Substitutions in a nanobody designed against a DUF559 domain-containing protein

The target is a DUF559 domain-containing protein from Alphaproteobacteria.

Target sequence: MVEKRLTGTARKLRGDPTEAEKMLWTRLRAGQIDGFKFVRQFPIGAHVADFACRGARLVIELDGGQHASSDSDAPRTALIEAHGYRVIRFWNHDVLANMDGVLESIRAELMLARNRGPLLP

Starting nanobody (VHH), numbered sequentially along the chain: EVQLVESGGRLVRTGGSLRLSCAASGSTSSIYAVGWFRQAPGKEREVVALIGWNSGETWHADFVKGRFTISRDNAKNTVYLQMNSLKPEDTAVYYCAAFVVGKPGGYWGQGTQVTVSS

Folding the sequences together gives this model.
Amino acid sequence: MVEKRLTGTARKLRGDPTEAEKMLWTRLRAGQIDGFKFVRQFPIGAHVADFACRGARLVIELDGGQHASSDSDAPRTALIEAHGYRVIRFWNHDVLANMDGVLESIRAELMLARNRGPLLP
Amino acid sequence: EVQLVESGGRLVRTGGSLRLSCAASGSTSSIYAVGWFRQAPGKEREVVALIGWNSGETWHADFVKGRFTISRDNAKNTVYLQMNSLKPEDTAVYYCAAFVVGKPGGYWGQGTQVTVSS
Repeated sequence: MVEKRLTGTARKLRGDPTEAEKMLWTRLRAGQIDGFKFVRQFPIGAHVADFACRGARLVIELDGGQHASSDSDAPRTALIEAHGYRVIRFWNHDVLANMDGVLESIRAELMLARNRGPLLP
Repeated sequence: EVQLVESGGRLVRTGGSLRLSCAASGSTSSIYAVGWFRQAPGKEREVVALIGWNSGETWHADFVKGRFTISRDNAKNTVYLQMNSLKPEDTAVYYCAAFVVGKPGGYWGQGTQVTVSS
């Protein structure tokens, strides 16, 4: 369970879409990463993904205080994968403090996706 | 935590071949991709090739297509870069990087120098 404290920064994050989501979007939008088009709040089955690139079959999810581990997210990951998407997850604090690393990881997945066969049924 | 050690870089003549190795150790179950990158003096680091750790899918930059091949030994935690038809412009320090769950930007090796003489 994530506990959020009431500070100036915490107050901002609680009252709006997370600052991390806003920051990452400024870097994903308009095909800025090698021409790959992302959308926000992408529906996949019963879930809504934070970001998706349909052309690369890649979903990105931001996590506000939970582990970026496969075990706690396994059912959600399995659902997304059943729809033909790969999921990559980042902590919100990593987006805020290590955007360059986040973008390097995203770009690597996008480049590999160009050669992936479709995962569509 | 993942440690990466590159090896195999040396001086070769134009048209020659080299094979670079990147040995991964530590928490390697968290790796989902490995890449080779290079940086020449005064230039920005650039991606050369990538391999999906579990999938085995590869990607190669256009400037090395047909000349370099990334591969992985499944029995070892080692990724290779076979470099053929080397040119002086391939001269650089070559780094491997492992992309992992939980550490954006991944882990990087120390680099290995490749020098191609005319």

All structures and changes in binding described here are computed predictions, not measurements.

1. Gly102Arg, in the binder's CDR3, is predicted to be advantageous. Glycine makes no stable contact, whereas arginine forms salt bridges with target Asp63 and Asp73, lies against Arg89, Phe90 and Trp91, and shares a backbone hydrogen bond with Arg89. Reaching this patch apparently outweighs the like charge of Arg89 and a lost hydrogen bond between binder Pro104 and target Asn98. This variant becomes the parent, the best design so far, on which the next trial is built and judged.

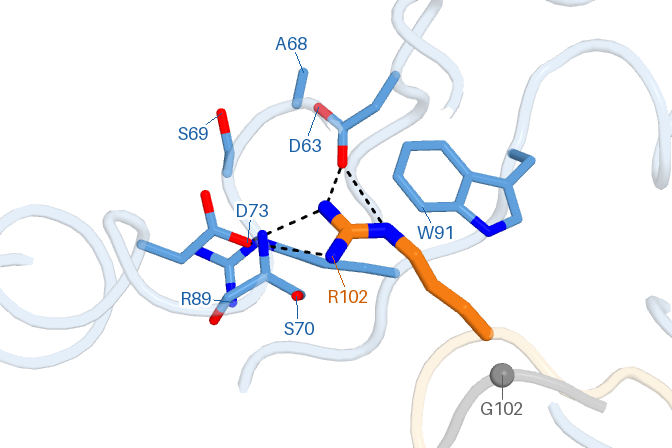
Gly102Arg, with the old side chain in gray, the new in orange, and target residues including Asp63, Asp73, Arg89 and Trp91 in blue. Throughout, dashed lines are the polar contacts of just the one model drawn; the discussion ignores those that don't recur across predictions.

2. Gly106Pro, also in CDR3, is expected to help. Glycine only grazes target Ser105, while proline rests on helical target Glu104 and may also stiffen the loop. Binder Pro104 gains contact with target Asn98, although binder Arg102 loses its backbone bond to target Arg89. The substitution is carried forward.

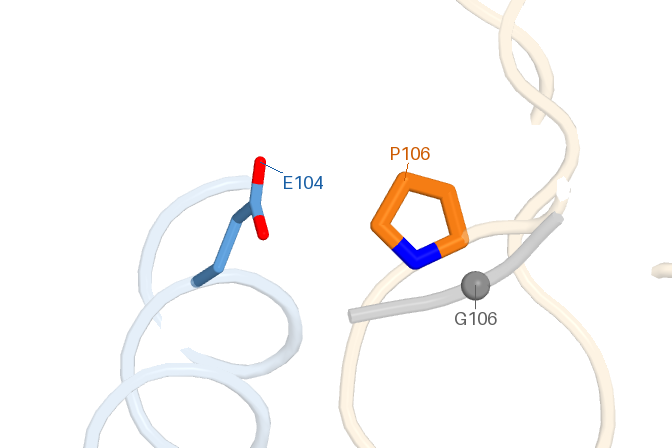
Gly106Pro beside target Glu104.

3. Glu57Asp + Pro104Gly + Gly105Ser is predicted to be strongly damaging. In CDR2, Asp57 retains the salt bridge to target Arg116 but not the packing. In CDR3, Gly104 trades proline's packing on target Asp94, Asn98, Gly101 and Val102 for backbone hydrogen bonds, and the new serine loses glycine's backbone bonds to target Gly101 and Ser105. The CDR3 changes are plausible causes, though neither is isolated.

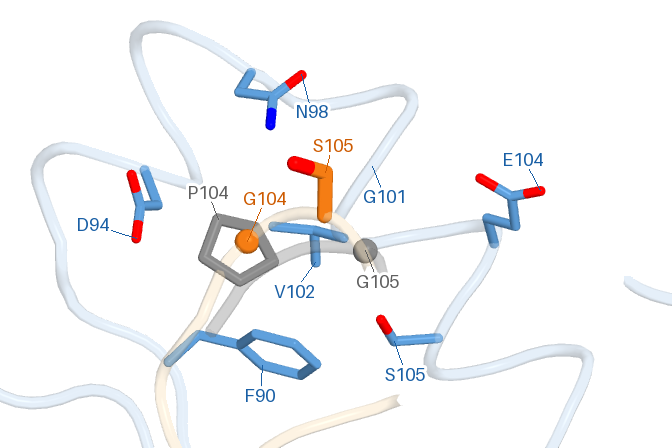
Pro104Gly and Gly105Ser with target Asp94, Asn98, Gly101, Val102 and Ser105.

4. Ser55Asn + Glu57Asp + Pro106Ser is expected to hurt considerably. CDR2 position 55 remains at the fringe of the interface, and Asp57 still pairs with target Arg116. Ser106 largely gives up proline's contact with target Glu104, while binder Pro104 gains contact with target Phe90. Losing the rigid Pro106 may matter most, but the effects cannot be separated here.

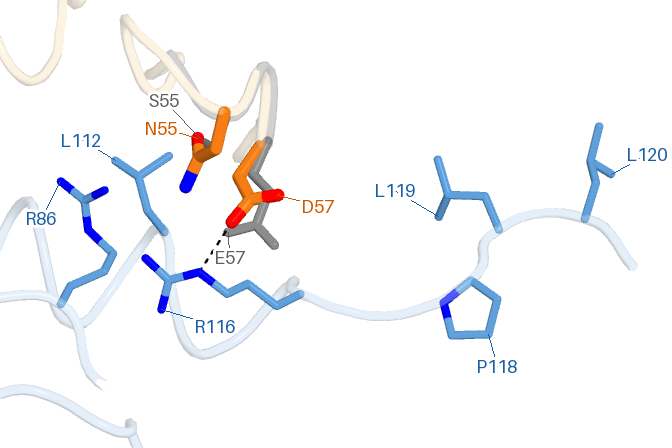
Ser55Asn and Glu57Asp with target Arg86, Leu112 and Arg116.

5. Gly105Leu is predicted to be severely damaging. The parent's glycine hydrogen-bonds through its backbone to target Gly101 and Ser105, whereas the leucine variant cannot be placed reliably on the target. So close an approach to the helix probably leaves little room for a side chain.

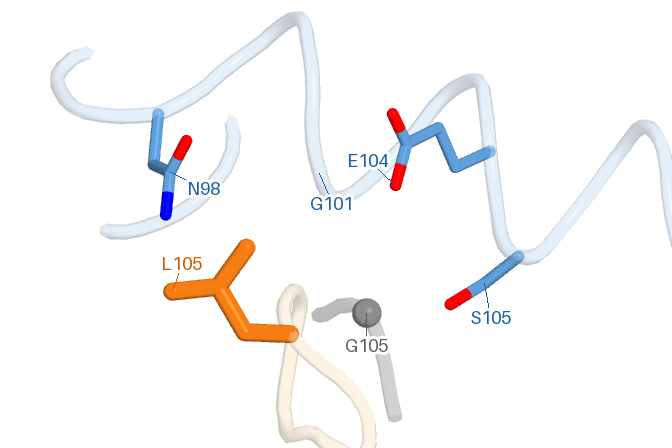
Gly105Leu near target Asn98, Gly101, Glu104 and Ser105.

6. Leu50Tyr, in CDR2, is predicted to be tolerated. Both residues cover target Ala108, Met111 and Leu112, suggesting that this hydrophobic helix face accepts either an aliphatic or an aromatic partner. With no clear gain, the parent keeps leucine.

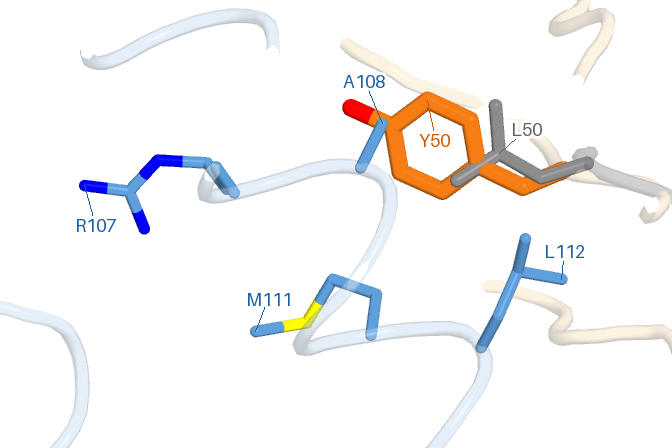
Leu50Tyr with target Ala108, Met111 and Leu112.

7. Arg102Asn is expected to hurt. Asparagine touches target Arg89 and bonds to its backbone, but loses the salt bridges to target Asp63 and Asp73 and the contact with Trp91. It is probably too short to span this patch, and arginine stays.

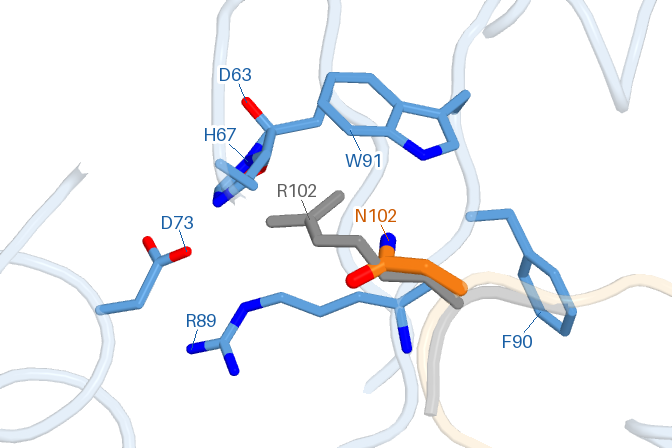
Arg102Asn with target Asp63, Asp73, Arg89 and Trp91.

8. Glu57Phe + Lys103Phe + Pro106Arg is predicted to be highly damaging. In the parent, Glu57 pairs with target Arg116, Lys103 brushes target Phe90 and Ser105, and Pro106 rests on target Glu104. The variant yields no dependable model of the complex, so its contacts cannot explain the result.

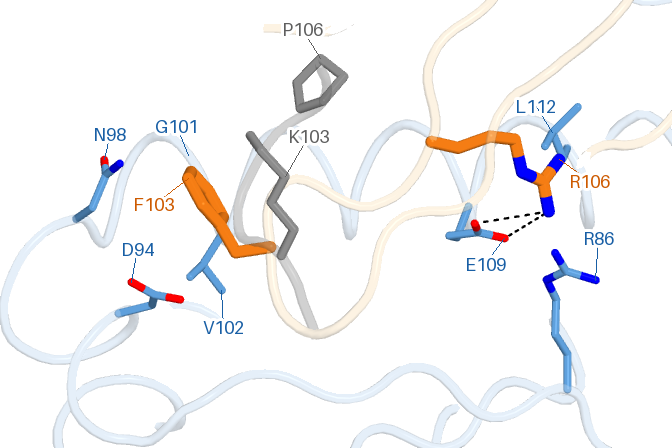
Lys103Phe and Pro106Arg with target residues including Asp94, Asn98, Gly101 and Val102.

9. Pro104Leu is expected to hurt greatly. Proline nestles among target Asp94, Asn98, Gly101 and Val102, but with leucine the binder's placement is uncertain. The compact ring may supply a fit and a backbone shape that leucine cannot reproduce.

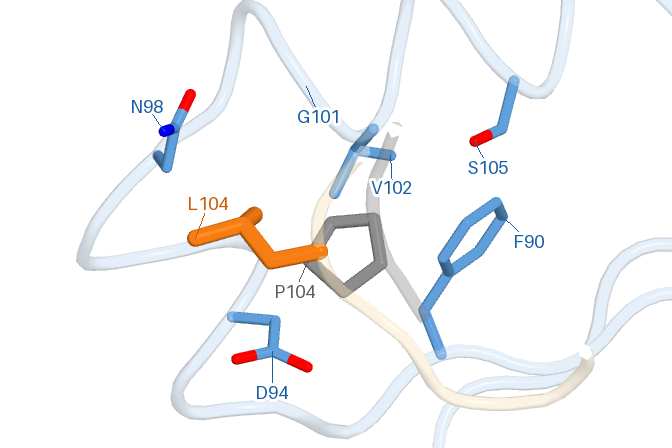
Pro104Leu near target Asp94, Asn98, Gly101 and Val102.

10. Tyr32Asp + Ile51Val + Phe99Thr, spanning all three CDRs, is predicted to be strongly damaging. The parent's Tyr32 lies against target Ile88 and Glu109, its Phe99 covers target Glu104, Ser105 and Ala108, and its Ile51 hardly reaches the target. No reliable pose emerges for the variant. Lost aromatic packing and a new negative charge near target Glu109 are both possible causes.

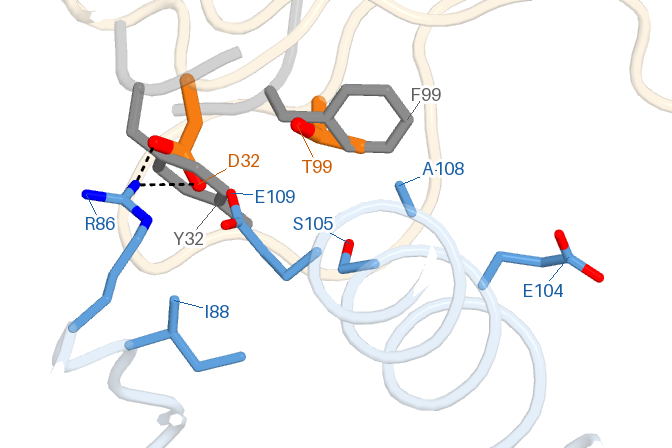
Tyr32Asp and Phe99Thr with target Ile88, Glu104, Ser105, Ala108 and Glu109.

11. Tyr32Arg + Ala33Ile + Lys103Arg is predicted to be advantageous. In CDR1, Arg32 keeps contact with target Ile88 and forms a salt bridge with Glu109, despite the nearby positive charge of target Arg86. Ile33 fits against target Ala108, Glu109 and Leu112, a surface alanine scarcely reaches. In CDR3, Arg103 adds a backbone hydrogen bond to target Ser105. Any of these may contribute, and all three enter the parent.

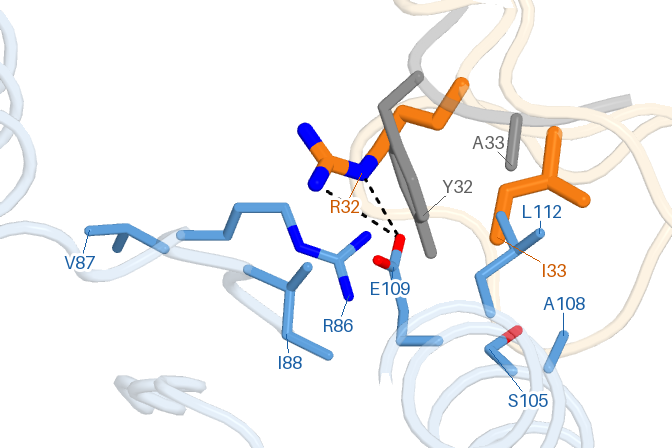
Tyr32Arg and Ala33Ile with target Arg86, Ile88, Ala108, Glu109 and Leu112.

12. Leu50Val + Arg102Glu + Pro104Leu is expected to hurt severely. The smaller Val50 retains only target Leu112, and neither new CDR3 residue holds a stable contact. The backbone bonds from binder Arg103 and Gly105 also disappear. Repulsion of the glutamate by target Asp63 and Asp73 may add to the harm already predicted for Pro104Leu alone.

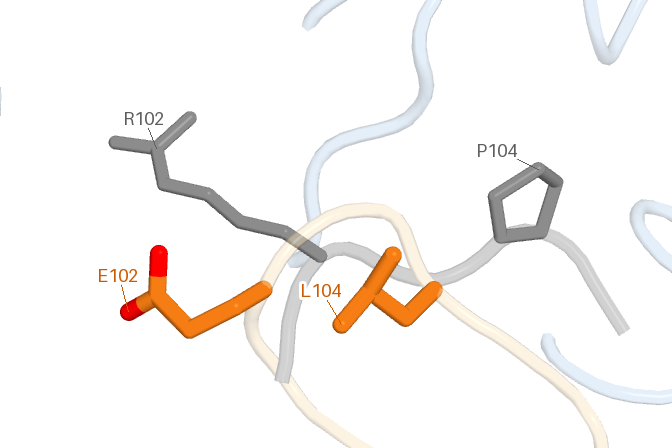
Arg102Glu and Pro104Leu, with the parent overlaid on the new pose and no target residue near enough to draw.

13. Pro104Val is predicted to be very damaging. Valine keeps all of proline's packing partners and adds target Phe90, although binder Arg103 loses its bond to target Ser105. These contacts hardly explain so large an effect, which may instead reflect the loss of proline's backbone constraint.

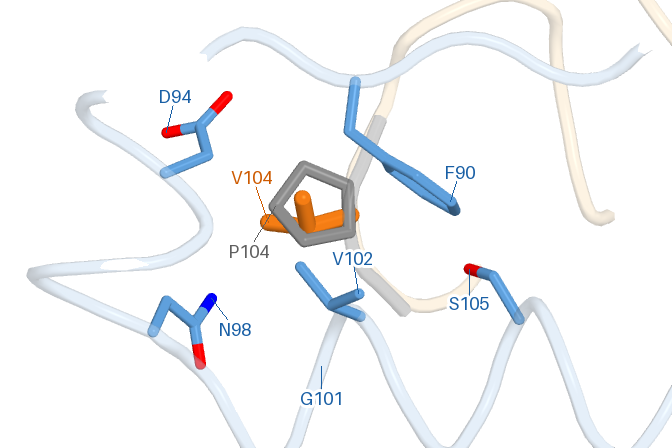
Pro104Val with target Phe90, Asp94, Asn98, Gly101 and Val102.

14. Pro104Thr is expected to hurt substantially. Threonine preserves proline's contacts and adds a hydrogen bond to target Asn98. The contacts do not account for the outcome, again suggesting that the ring's conformational role matters.

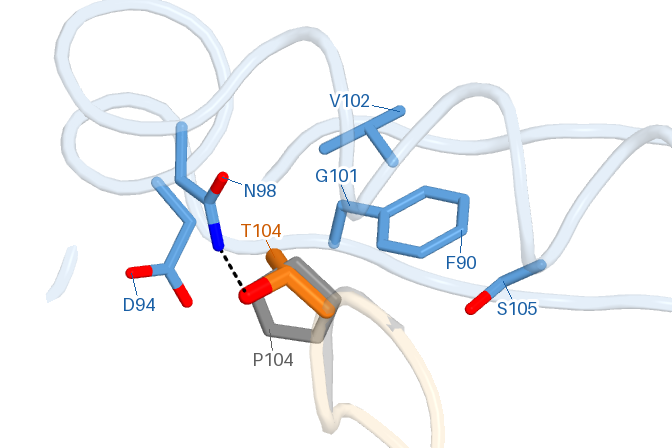
Pro104Thr near target Asp94, Asn98, Gly101 and Val102.

15. Gly105Pro is predicted to be highly damaging. Glycine's backbone bonds to target Gly101 and Ser105 give way to glancing contacts. Binder Arg103 also loses its bond to target Ser105, and binder Pro104 its packing on target Asn98. Proline adds bulk and lacks an amide hydrogen, either of which could disturb the loop's fit against the helix.

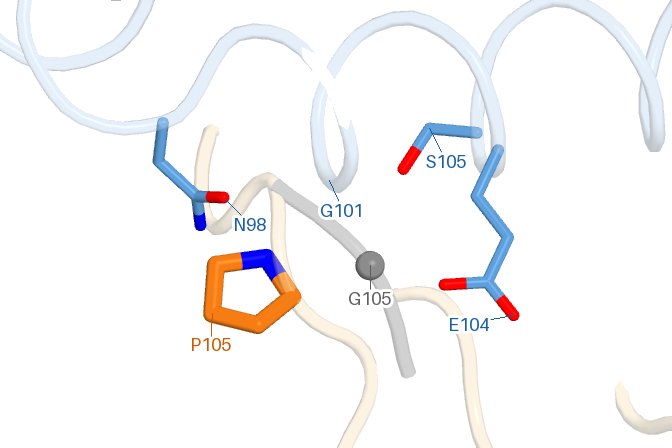
Gly105Pro with target Asn98, Gly101, Glu104 and Ser105.

16. Arg102Gln is predicted to be tolerated. The salt bridges are lost, but glutamine hydrogen-bonds to target Asp63 and lies along Arg89, Phe90 and Trp91 without bringing like charges together. Taken with the asparagine variant, this suggests that reach and polarity matter more than positive charge. The parent retains arginine.

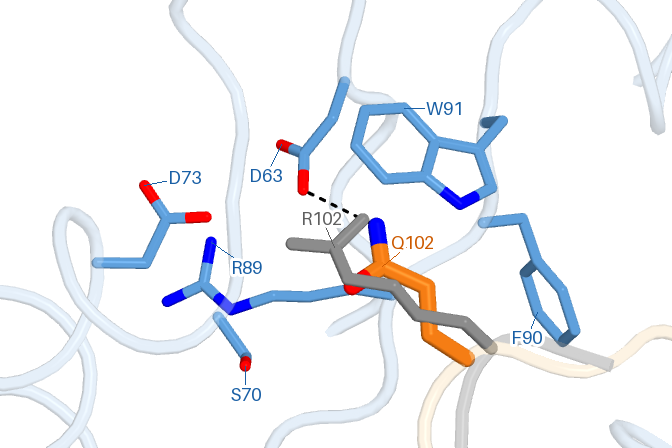
Arg102Gln with target Asp63, Asp73, Arg89, Phe90 and Trp91.

17. Arg32Lys + Phe99Arg + Pro106Arg is expected to hurt greatly. Lys32 loses the salt bridge to target Glu109, and Arg99 gives up target Ala108 while gaining a hydrogen bond to Ser105. Arg106 forms a salt bridge with target Glu104. Elsewhere, binder Val47 leaves target Met111, and binder Arg103 and Gly105 lose their bonds to target Ser105. The new polar contacts apparently cannot offset these losses, though no single substitution can be blamed.

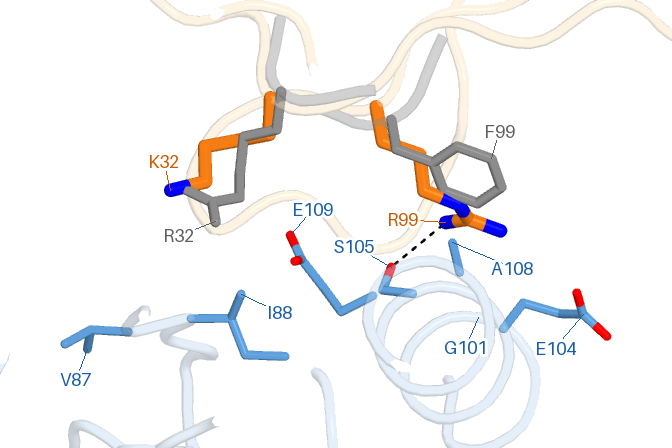
Arg32Lys and Phe99Arg with target Ile88, Glu104, Ser105, Ala108 and Glu109.

18. Pro104Asn is predicted to be severely damaging. In place of proline's close packing, asparagine only skims target Phe90, Asp94 and Asn98. Binder Arg103 and Gly105 lose their backbone bonds to the target, suggesting that the disturbance spreads along the loop. A new contact between binder Trp59 and target Asn115 does not appear to compensate.

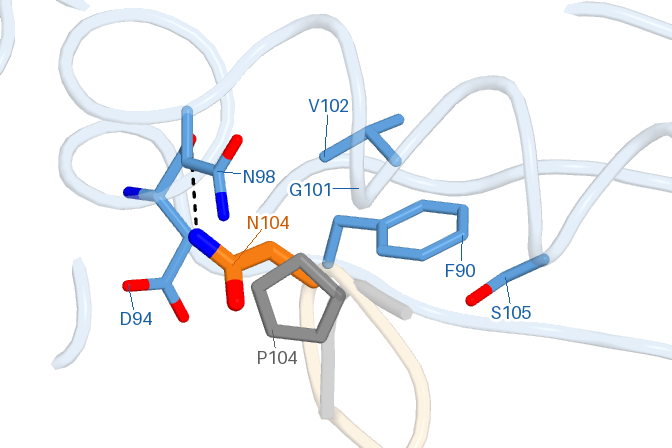
Pro104Asn with target residues including Phe90, Asp94 and Asn98.

19. Glu57Asp is predicted to be neutral. Like glutamate, aspartate lies against target Arg116 and forms a salt bridge with it, so the shorter acid seems sufficient. This points to the accompanying substitutions as the likelier causes in trials 3 and 4. The parent is unchanged.

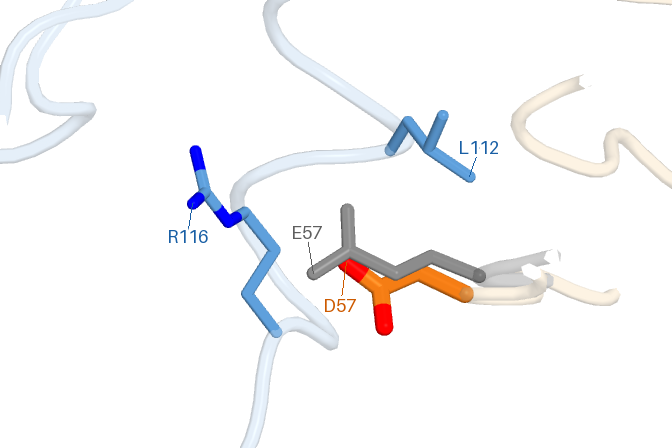
Glu57Asp beside target Leu112 and Arg116.

The best design overall combines trials 1, 2 and 11 as Tyr32Arg + Ala33Ile + Gly102Arg + Lys103Arg + Gly106Pro. It is predicted to bind far better than the starting nanobody, and its interface is modelled with confidence.

Final sequence: EVQLVESGGRLVRTGGSLRLSCAASGSTSSIRIVGWFRQAPGKEREVVALIGWNSGETWHADFVKGRFTISRDNAKNTVYLQMNSLKPEDTAVYYCAAFVVRRPGPYWGQGTQVTVSS

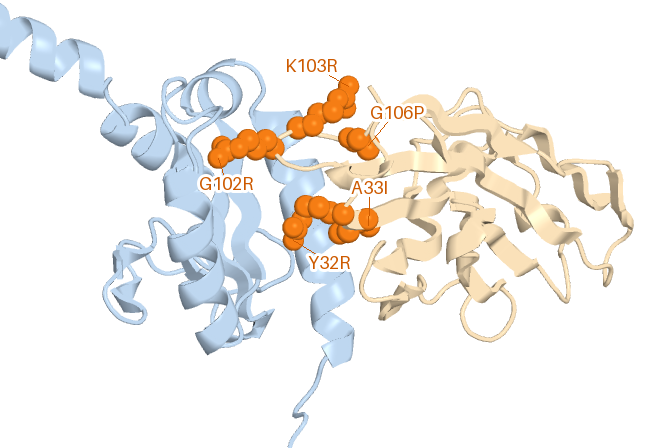
The whole final complex, with the target in pale blue, the binder in pale orange and side chains that differ from the start as orange spheres.

Against this target, the predictions favor a CDR3 that sits closely on the helix bearing target Gly101 and Ser105. Binder position 104 calls for proline and position 105 for glycine, and proline is preferred to glycine at 106. Binder position 102 suits a long polar side chain, arginine or glutamine, that reaches target Asp63, Arg89 and Trp91.

Further along the helix, the favored design covers target Ala108, Met111 and Leu112 with binder Ile33, Val47, Leu50, Trp59 and Phe99, and tyrosine serves about equally at 50. It also matches charges, with either acid at binder position 57 facing target Arg116, and binder Arg32 facing target Glu109. Binder Arg32, Ile33 and Arg103 are supported only as a group.

The predictions argue most directly against replacing binder Pro104 or Gly105, or shortening residue 102 to asparagine. On the evidence of combined substitutions alone, they also discourage an acid at binder position 32 or 102 and the removal of Phe99 or Pro106, even when the replacement offers a new hydrogen bond or salt bridge.